# Reviewing nanobody edits against a DUF2283 protein

A helical glutamate, cradled by aromatic binder side chains, is the most distinctive residue of this site on the DUF2283 domain-containing protein from the Terrabacteria group. All structures and outcomes here are predictions, with no affinity measurements behind them.

Target sequence: MTEIAVSCTESDSGWTCVVAVTDPDGSATRHRVTVSAVDLARLDPGAADPVELVRRSFEFLLAREPKTSILATFDLPLIGHYFPEFEPFIRTRRGPDAAHR

Starting nanobody (VHH): EVQLVESGGGVVQPGGSLRLSCAASGFTLSNAVVYWYRQAAGIERELIASIADPDVPFYVDSVKGRFTISRDNSENTMYLQMNSLRAEDTGLYYCATPLLEYGRRFRVWGQGTLVTVSS

Predicted complex (target, then binder):
Amino acid sequence: MTEIAVSCTESDSGWTCVVAVTDPDGSATRHRVTVSAVDLARLDPGAADPVELVRRSFEFLLAREPKTSILATFDLPLIGHYFPEFEPFIRTRRGPDAAHR
Amino acid sequence: EVQLVESGGGVVQPGGSLRLSCAASGFTLSNAVVYWYRQAAGIERELIASIADPDVPFYVDSVKGRFTISRDNSENTMYLQMNSLRAEDTGLYYCATPLLEYGRRFRVWGQGTLVTVSS
């Protein structure tokens, strides 16, 4: 099982999150993801911080590409430019991804 | 060479069913996300479904409950089962997959298969 660890730091305009992805073989990648307050409200209404949104977004990404293909630094909505189902998929609180953990 | 080839389109009556196939060559489908798009006359291609590893589907609302996406990794082929077809489902159906090659992201498309739903 792959582990996804998310730690977010609040700023004036949103959050910067550090994400560590670790596979069972011990290999790991690290990513820096920005999330604006506007984007959090749109993608996870009612959430106080983006920790769970970012974790679910990495589950989404890892189902579609290996961890080494995920950009080292990016703004969260960029995912939807390459994977067009991202935003409608991620807004679901009971999505299929939650059942596969 | 990476290729996607769609097949299975045809003419059906409203309420009917069709099964589309998307055969892949030059890459392994099991390691990729694969999409179905459709294009009605005069409209841009629209996403309708995807399937990601390990067989996690996504559907847009207009097809949810009527269409089922699946894949057979032994055949390197993706399928779209379309039930309860409607006139508005008429269009050219494409499969597509994103690829990352030497730091560049791009999308491979098939040539499409035509589905006509009419009485």

Numbering is sequential along each chain and follows no antibody scheme. The glutamate is target E85, which hydrogen-bonds with binder Y35 and S50 and lies against binder L47 and F58. Each trial edits the parent sequence, the best design so far, and only edits from trials with a positive predicted effect carry forward.

## Trial 1: positions 53, 56, 105 and 106

The edits are D to I at position 53, V to T at 56, R to Y at 105 and F to P at 106. Binder D53 shares a backbone hydrogen bond with target A63, V56 touches target F89, and F106 has no steady partner. R105 forms a salt bridge with target E65 and also contacts target S69 and Y82.

The predicted effect is negative. No reliable pose emerges, so contacts cannot explain it.

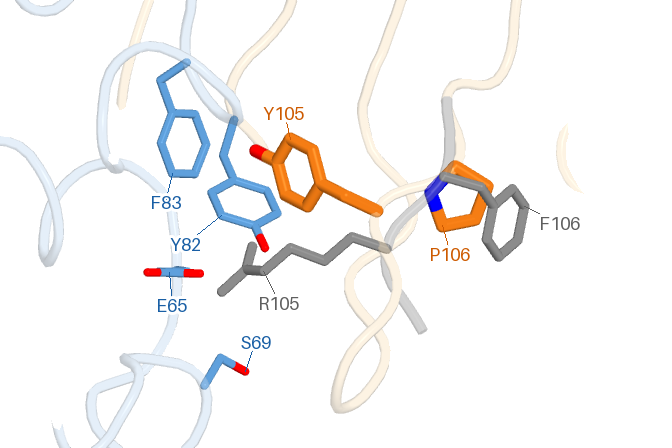
R to Y at 105 and F to P at 106, with old side chains gray, new ones orange, and target E65, S69 and Y82 blue. Only one of the repeated predictions is pictured each time, with dashes for its possible hydrogen bonds; only those that persist from model to model count as bonds in the text.

## Trial 2: positions 35 and 100

This trial pairs Y to K at position 35 with L to Q at 100. The tyrosine rests on target P84 and E85, and the leucine on target S69. The predicted effect is strongly negative, and the binder's placement becomes uncertain. Lysine's charge suits a glutamate, but may not replace the ring's packing.

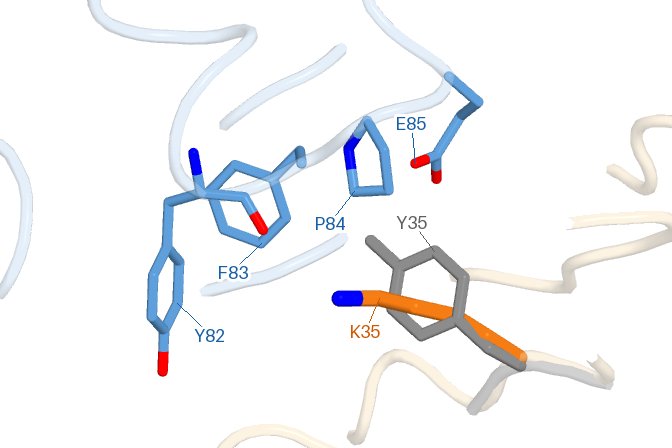
Y to K at 35, overlaid on the parent pose near target P84 and E85.

## Trial 3: positions 53, 100, 105 and 106

D to I at position 53, R to Y at 105 and F to P at 106 return, now with L to H at 100. The old residues contact target A63, E65, S69 and Y82. This time the predicted effect is strongly negative. Losing arginine's salt bridge may contribute, though no dependable pose shows this.

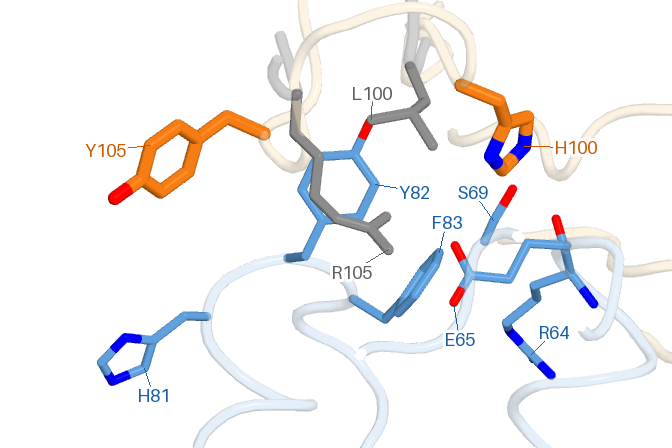
R to Y at 105 and L to H at 100, overlaid on the parent pose near target E65 and S69.

## Trial 4: positions 52, 53, 58 and 105

The edits are A to L at position 52, D to R at 53, F to H at 58 and R to M at 105. Binder A52 and D53 meet the target around A63, F58 covers target E85, P88 and F89, and R105 pairs with target E65. A large negative effect is predicted, with no settled pose to single out a cause.

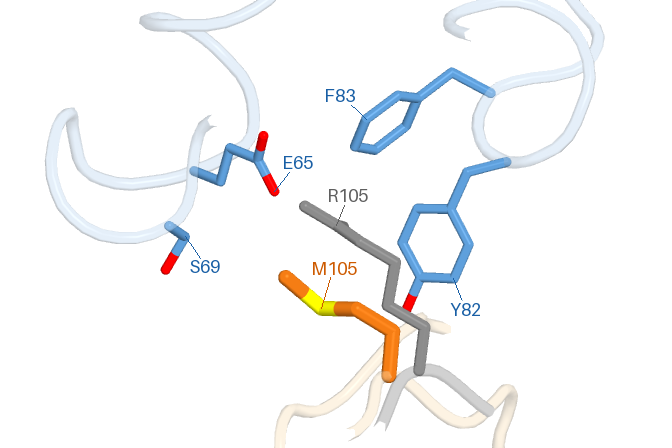
R to M at 105, overlaid on the parent pose near target E65 and Y82.

## Trial 5: positions 53 and 56

D to I at position 53 comes with V to D at 56, replacing CDR2 residues that contact target A63 and F89, respectively. The predicted effect is positive, and both edits enter the parent sequence.

Binder I53 keeps the bond to target A63, which needs only backbone atoms. D56 forms a salt bridge with target R93, and the backbone of binder P57 gains a hydrogen bond to the same arginine. Offering that positive charge a partner plausibly helps, although neither edit is tested alone.

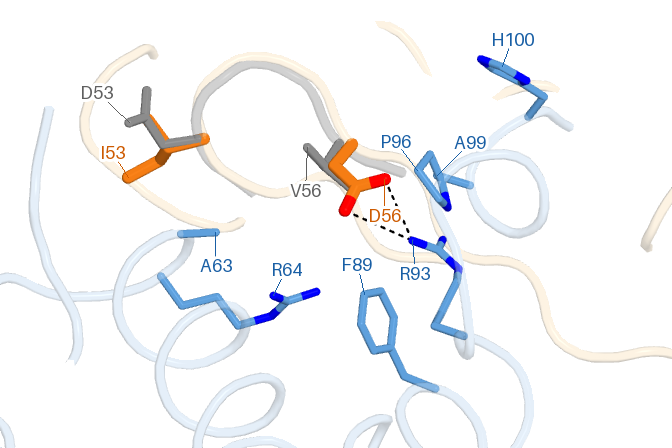
V to D at 56 and D to I at 53, with target A63, F89 and R93.

## Trial 6: positions 54 and 58

P to D at position 54 accompanies F to W at 58. The proline has no lasting contact, while the phenylalanine lies on target E85, P88 and F89. A positive effect is predicted, so both edits are kept.

Binder W58 covers the same residues, D54 grazes target A63, and A52 loses its packing against target R64. The broader indole may fill this surface better, but its share of the gain is unknown.

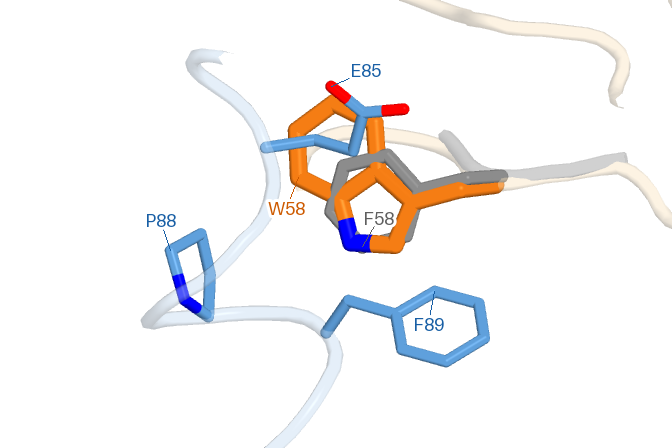
F to W at 58, with target E85, P88 and F89.

## Trial 7: positions 35 and 56

Y to R at position 35 and D to E at 56 replace partners of target E85 and R93, respectively. Their predicted effect is strongly negative, leaving the pose unresolved. The missing ring or the longer acid could be responsible.

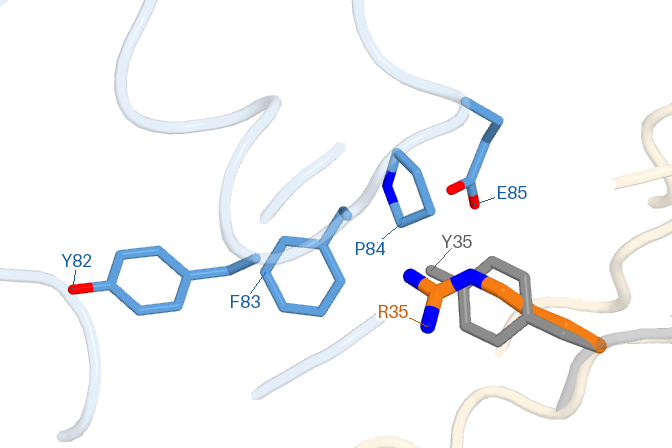
Y to R at 35, overlaid on the parent pose near target P84 and E85.

## Trial 8: positions 33 and 58

Here V to W at position 33 joins W to I at 58. The valine sits against target R64 and F83, and the tryptophan against target E85, P88 and F89. The predicted effect is negative and large. Without a trustworthy pose, crowding at 33 and lost coverage at 58 remain guesses.

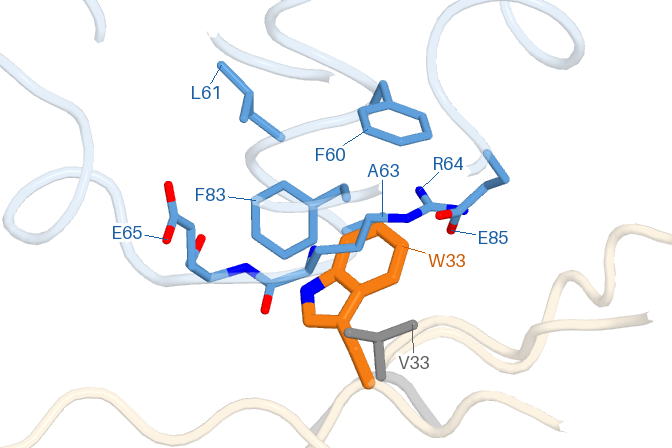
V to W at 33, overlaid on the parent pose near target R64 and F83.

## Trial 9: positions 57 and 105

The edits are P to T at position 57, whose backbone bonds to target R93, and R to Y at 105, which contacts target E65, S69 and Y82. Together they have a strongly negative predicted effect.

Binder T57 keeps the backbone bond. Y105 hydrogen-bonds to target E65 and lies against target Y82 and F83, but the salt bridge and the bond to the target's S69 backbone disappear. Aromatic packing seems a poor substitute for these, though removing proline may also loosen CDR2.

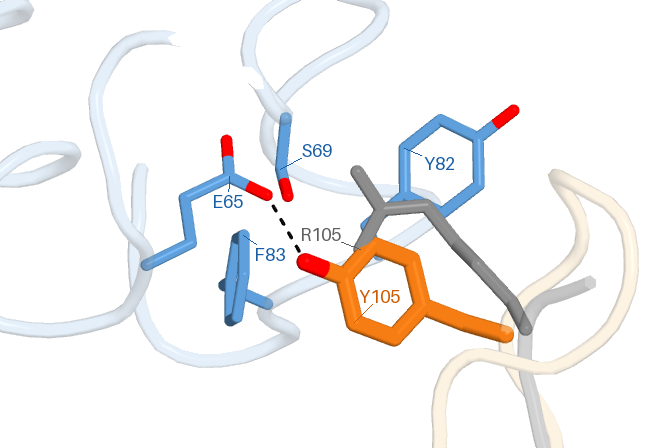
R to Y at 105, with target E65, S69, Y82 and F83.

## Trial 10: positions 53, 58, 98 and 105

This trial combines I to Y at position 53, W to Y at 58, P to L at 98 and R to T at 105. Binder I53 lies along target A63 and R64, W58 covers the patch around target P88, P98 brushes target F83, and R105 pairs with target E65. The predicted effect is strongly negative, and the structure is too uncertain to explain why.

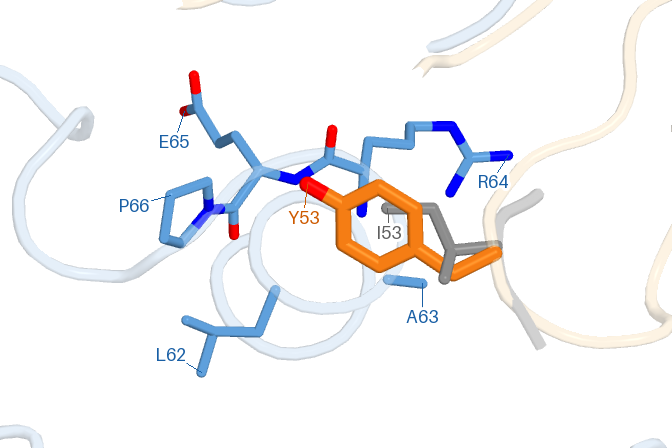
I to Y at 53, with target A63, R64 and E65.

## Trial 11: positions 50, 56, 57 and 98

The edits are S to Y at position 50, D to Y at 56, P to W at 57 and P to M at 98. Binder S50 bonds to target E85, D56 and P57 hold target R93, and P98 skims target F83. The predicted effect is negative by a wide margin.

The binder shifts. Its Y50 reaches target R64, F83 and E85, Y56 meets target R64 and H100, W57 touches target R101, and M98 touches target Y82. However, the links to target R93 vanish, and binder Y35 loses its bond to target E85 and its packing on target P84. The bulkier residues appear to gain contacts at the cost of better ones.

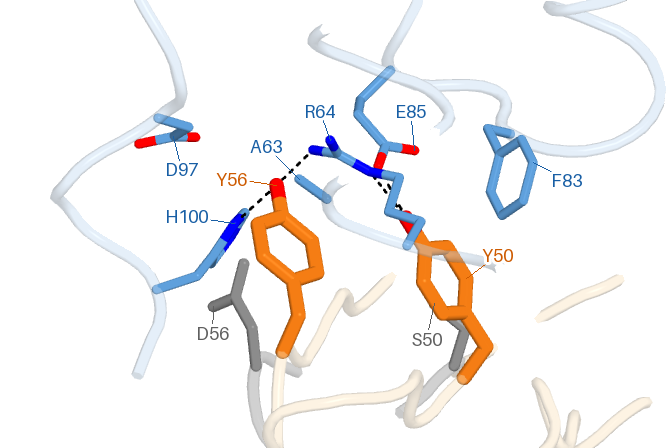
D to Y at 56 and S to Y at 50, with the old binder overlaid on the new pose near target R64, E85 and H100.

## Trial 12: positions 98 and 105

P to A at position 98 and R to K at 105 alter a glancing contact with target F83 and the links to target E65, S69 and Y82. A strongly negative effect is predicted, with no clear pose. Lysine keeps the charge, so arginine's branched hydrogen-bonding tip may matter, unless the alanine is responsible.

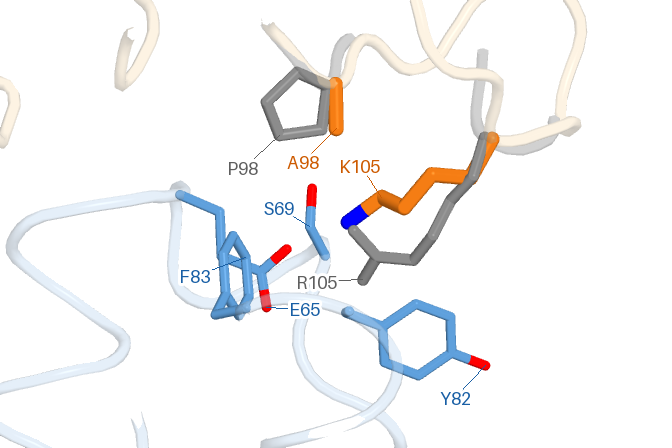
R to K at 105 and P to A at 98, overlaid on the parent pose near target E65 and F83.

## Trial 13: positions 54, 57, 105 and 107

The edits are D to Y at position 54, P to N at 57, R to N at 105 and R to E at 107. Binder P57 and R105 hold target R93 and E65, while D54 grazes target A63 and R107 grazes target H81 and Y82. The predicted effect is strongly negative. The pose is doubtful, but a less positively charged CDR3 may suit target E65 poorly.

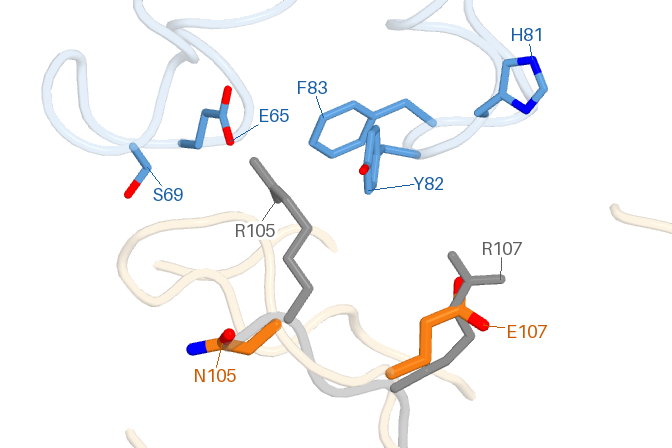
R to N at 105 and R to E at 107, with target E65, H81 and Y82.

## Trial 14: positions 33, 35, 98 and 105

V to I at position 33 and Y to W at 35 come with P to A at 98 and R to N at 105. The old residues span target R64, E65, S69 and Y82 through E85. A large negative effect is predicted, and no credible pose separates the possible causes.

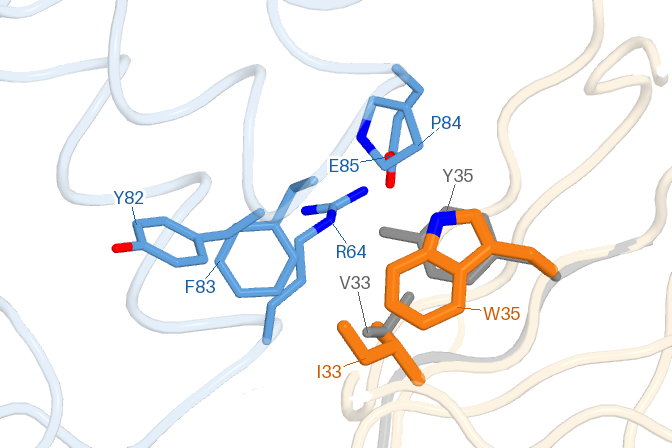
Y to W at 35 and V to I at 33, overlaid on the parent pose near target R64, F83 and E85.

## Trial 15: positions 29, 55, 98 and 100

The edits are L to F at position 29, D to G at 55, P to L at 98 and L to R at 100. Binder L29 and D55 lack steady contacts, P98 brushes target F83, and L100 rests on target S69. The predicted effect is positive, and all four join the parent sequence.

Binder L98 packs against target Y82 and F83, while R100 forms a salt bridge with target E65 and a hydrogen bond with target S69. A52 regains target R64. Fuller hydrophobic packing and charge pairing probably help, though F29 and G55, still without steady contacts, could influence loop shape.

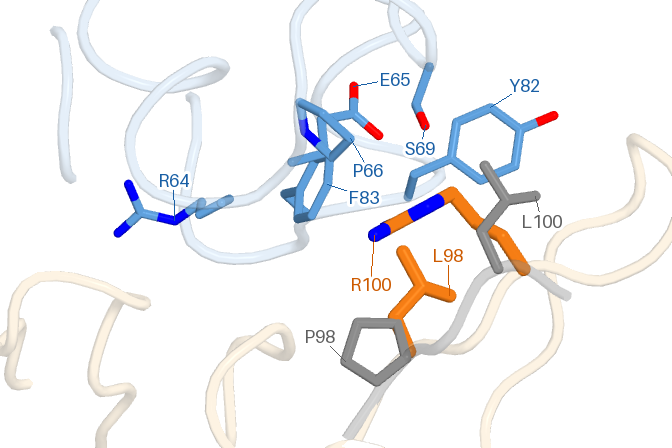
L to R at 100 and P to L at 98, with target E65, S69, Y82 and F83.

## Trial 16: positions 35 and 52

Y to K at position 35 accompanies A to V at 52. The tyrosine meets target P84 and E85, and the alanine target A63 and R64. The pair has a strongly negative predicted effect and gives no reliable placement. Trial 2 shares the lysine, which suggests that edit is costly without isolating it.

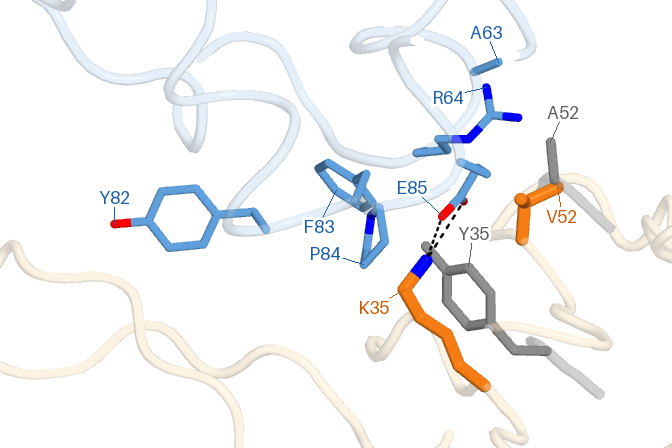
Y to K at 35 and A to V at 52, with target A63, R64, P84 and E85.

## Trial 17: positions 35 and 56

Y to L at position 35 and D to P at 56 replace side chains bonded to target E85 and R93. The predicted effect is strongly negative. The pose is undetermined, but neither new side chain can form those polar bonds, which may explain the loss.

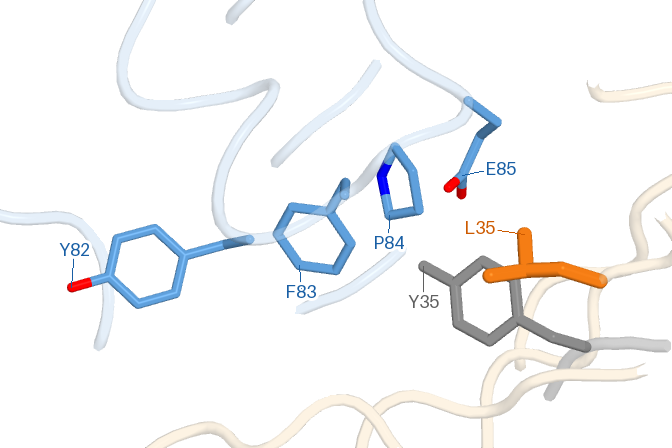
Y to L at 35, with target P84 and E85.

## Trial 18: positions 35, 50, 98 and 100

The edits are Y to L at position 35, S to K at 50, L to I at 98 and R to H at 100. Binder Y35 and S50 bond to target E85, L98 lies on target Y82 and F83, and R100 engages target E65 and S69. A strongly negative effect is predicted. No firm pose results, perhaps because both glutamates lose partners at once.

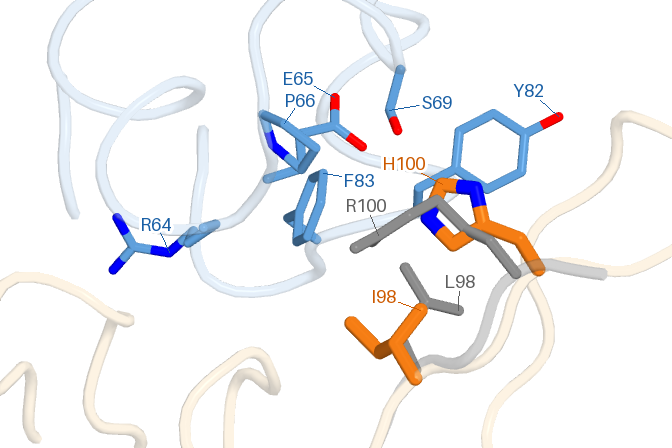
L to I at 98 and R to H at 100, overlaid on the parent pose near target E65, Y82 and F83.

## What the target wants from a binder

The best design comes from trial 15 and includes the edits of trials 5 and 6. Relative to the start, the predicted effect is strongly positive, and the interface is modelled with confidence.

Final sequence: EVQLVESGGGVVQPGGSLRLSCAASGFTFSNAVVYWYRQAAGIERELIASIAIDGDPWYVDSVKGRFTISRDNSENTMYLQMNSLRAEDTGLYYCATLLREYGRRFRVWGQGTLVTVSS

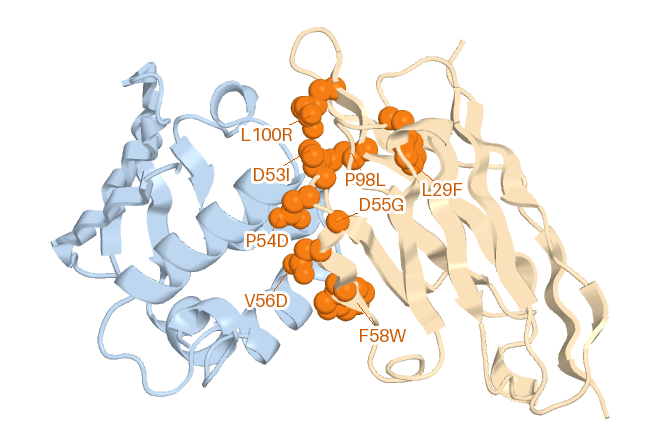
The whole final complex, with the target pale blue, the binder pale orange and side chains that differ from the start as orange spheres.

The predictions favor surrounding target E85 with hydrogen-bond donors and packing: binder Y35, S50, L47 and a broad aromatic at 58. They favor complementary charges, with aspartate at binder 56 for target R93 and arginines at 100 and 105 for target E65. Leucine at 98 suits target Y82 and F83, while compact V33 and A52 fit beside target R64. Hydrogen bonds involving backbone atoms link binder I53, P57 and R107 to target A63, R93 and Y82, respectively.

The predictions disfavor every variant that replaces binder Y35 or R105, even with similar chemistry, and every one that adds bulk at 33, 50 or 52. Because the edits all come in groups, these preferences remain inferences about individual positions.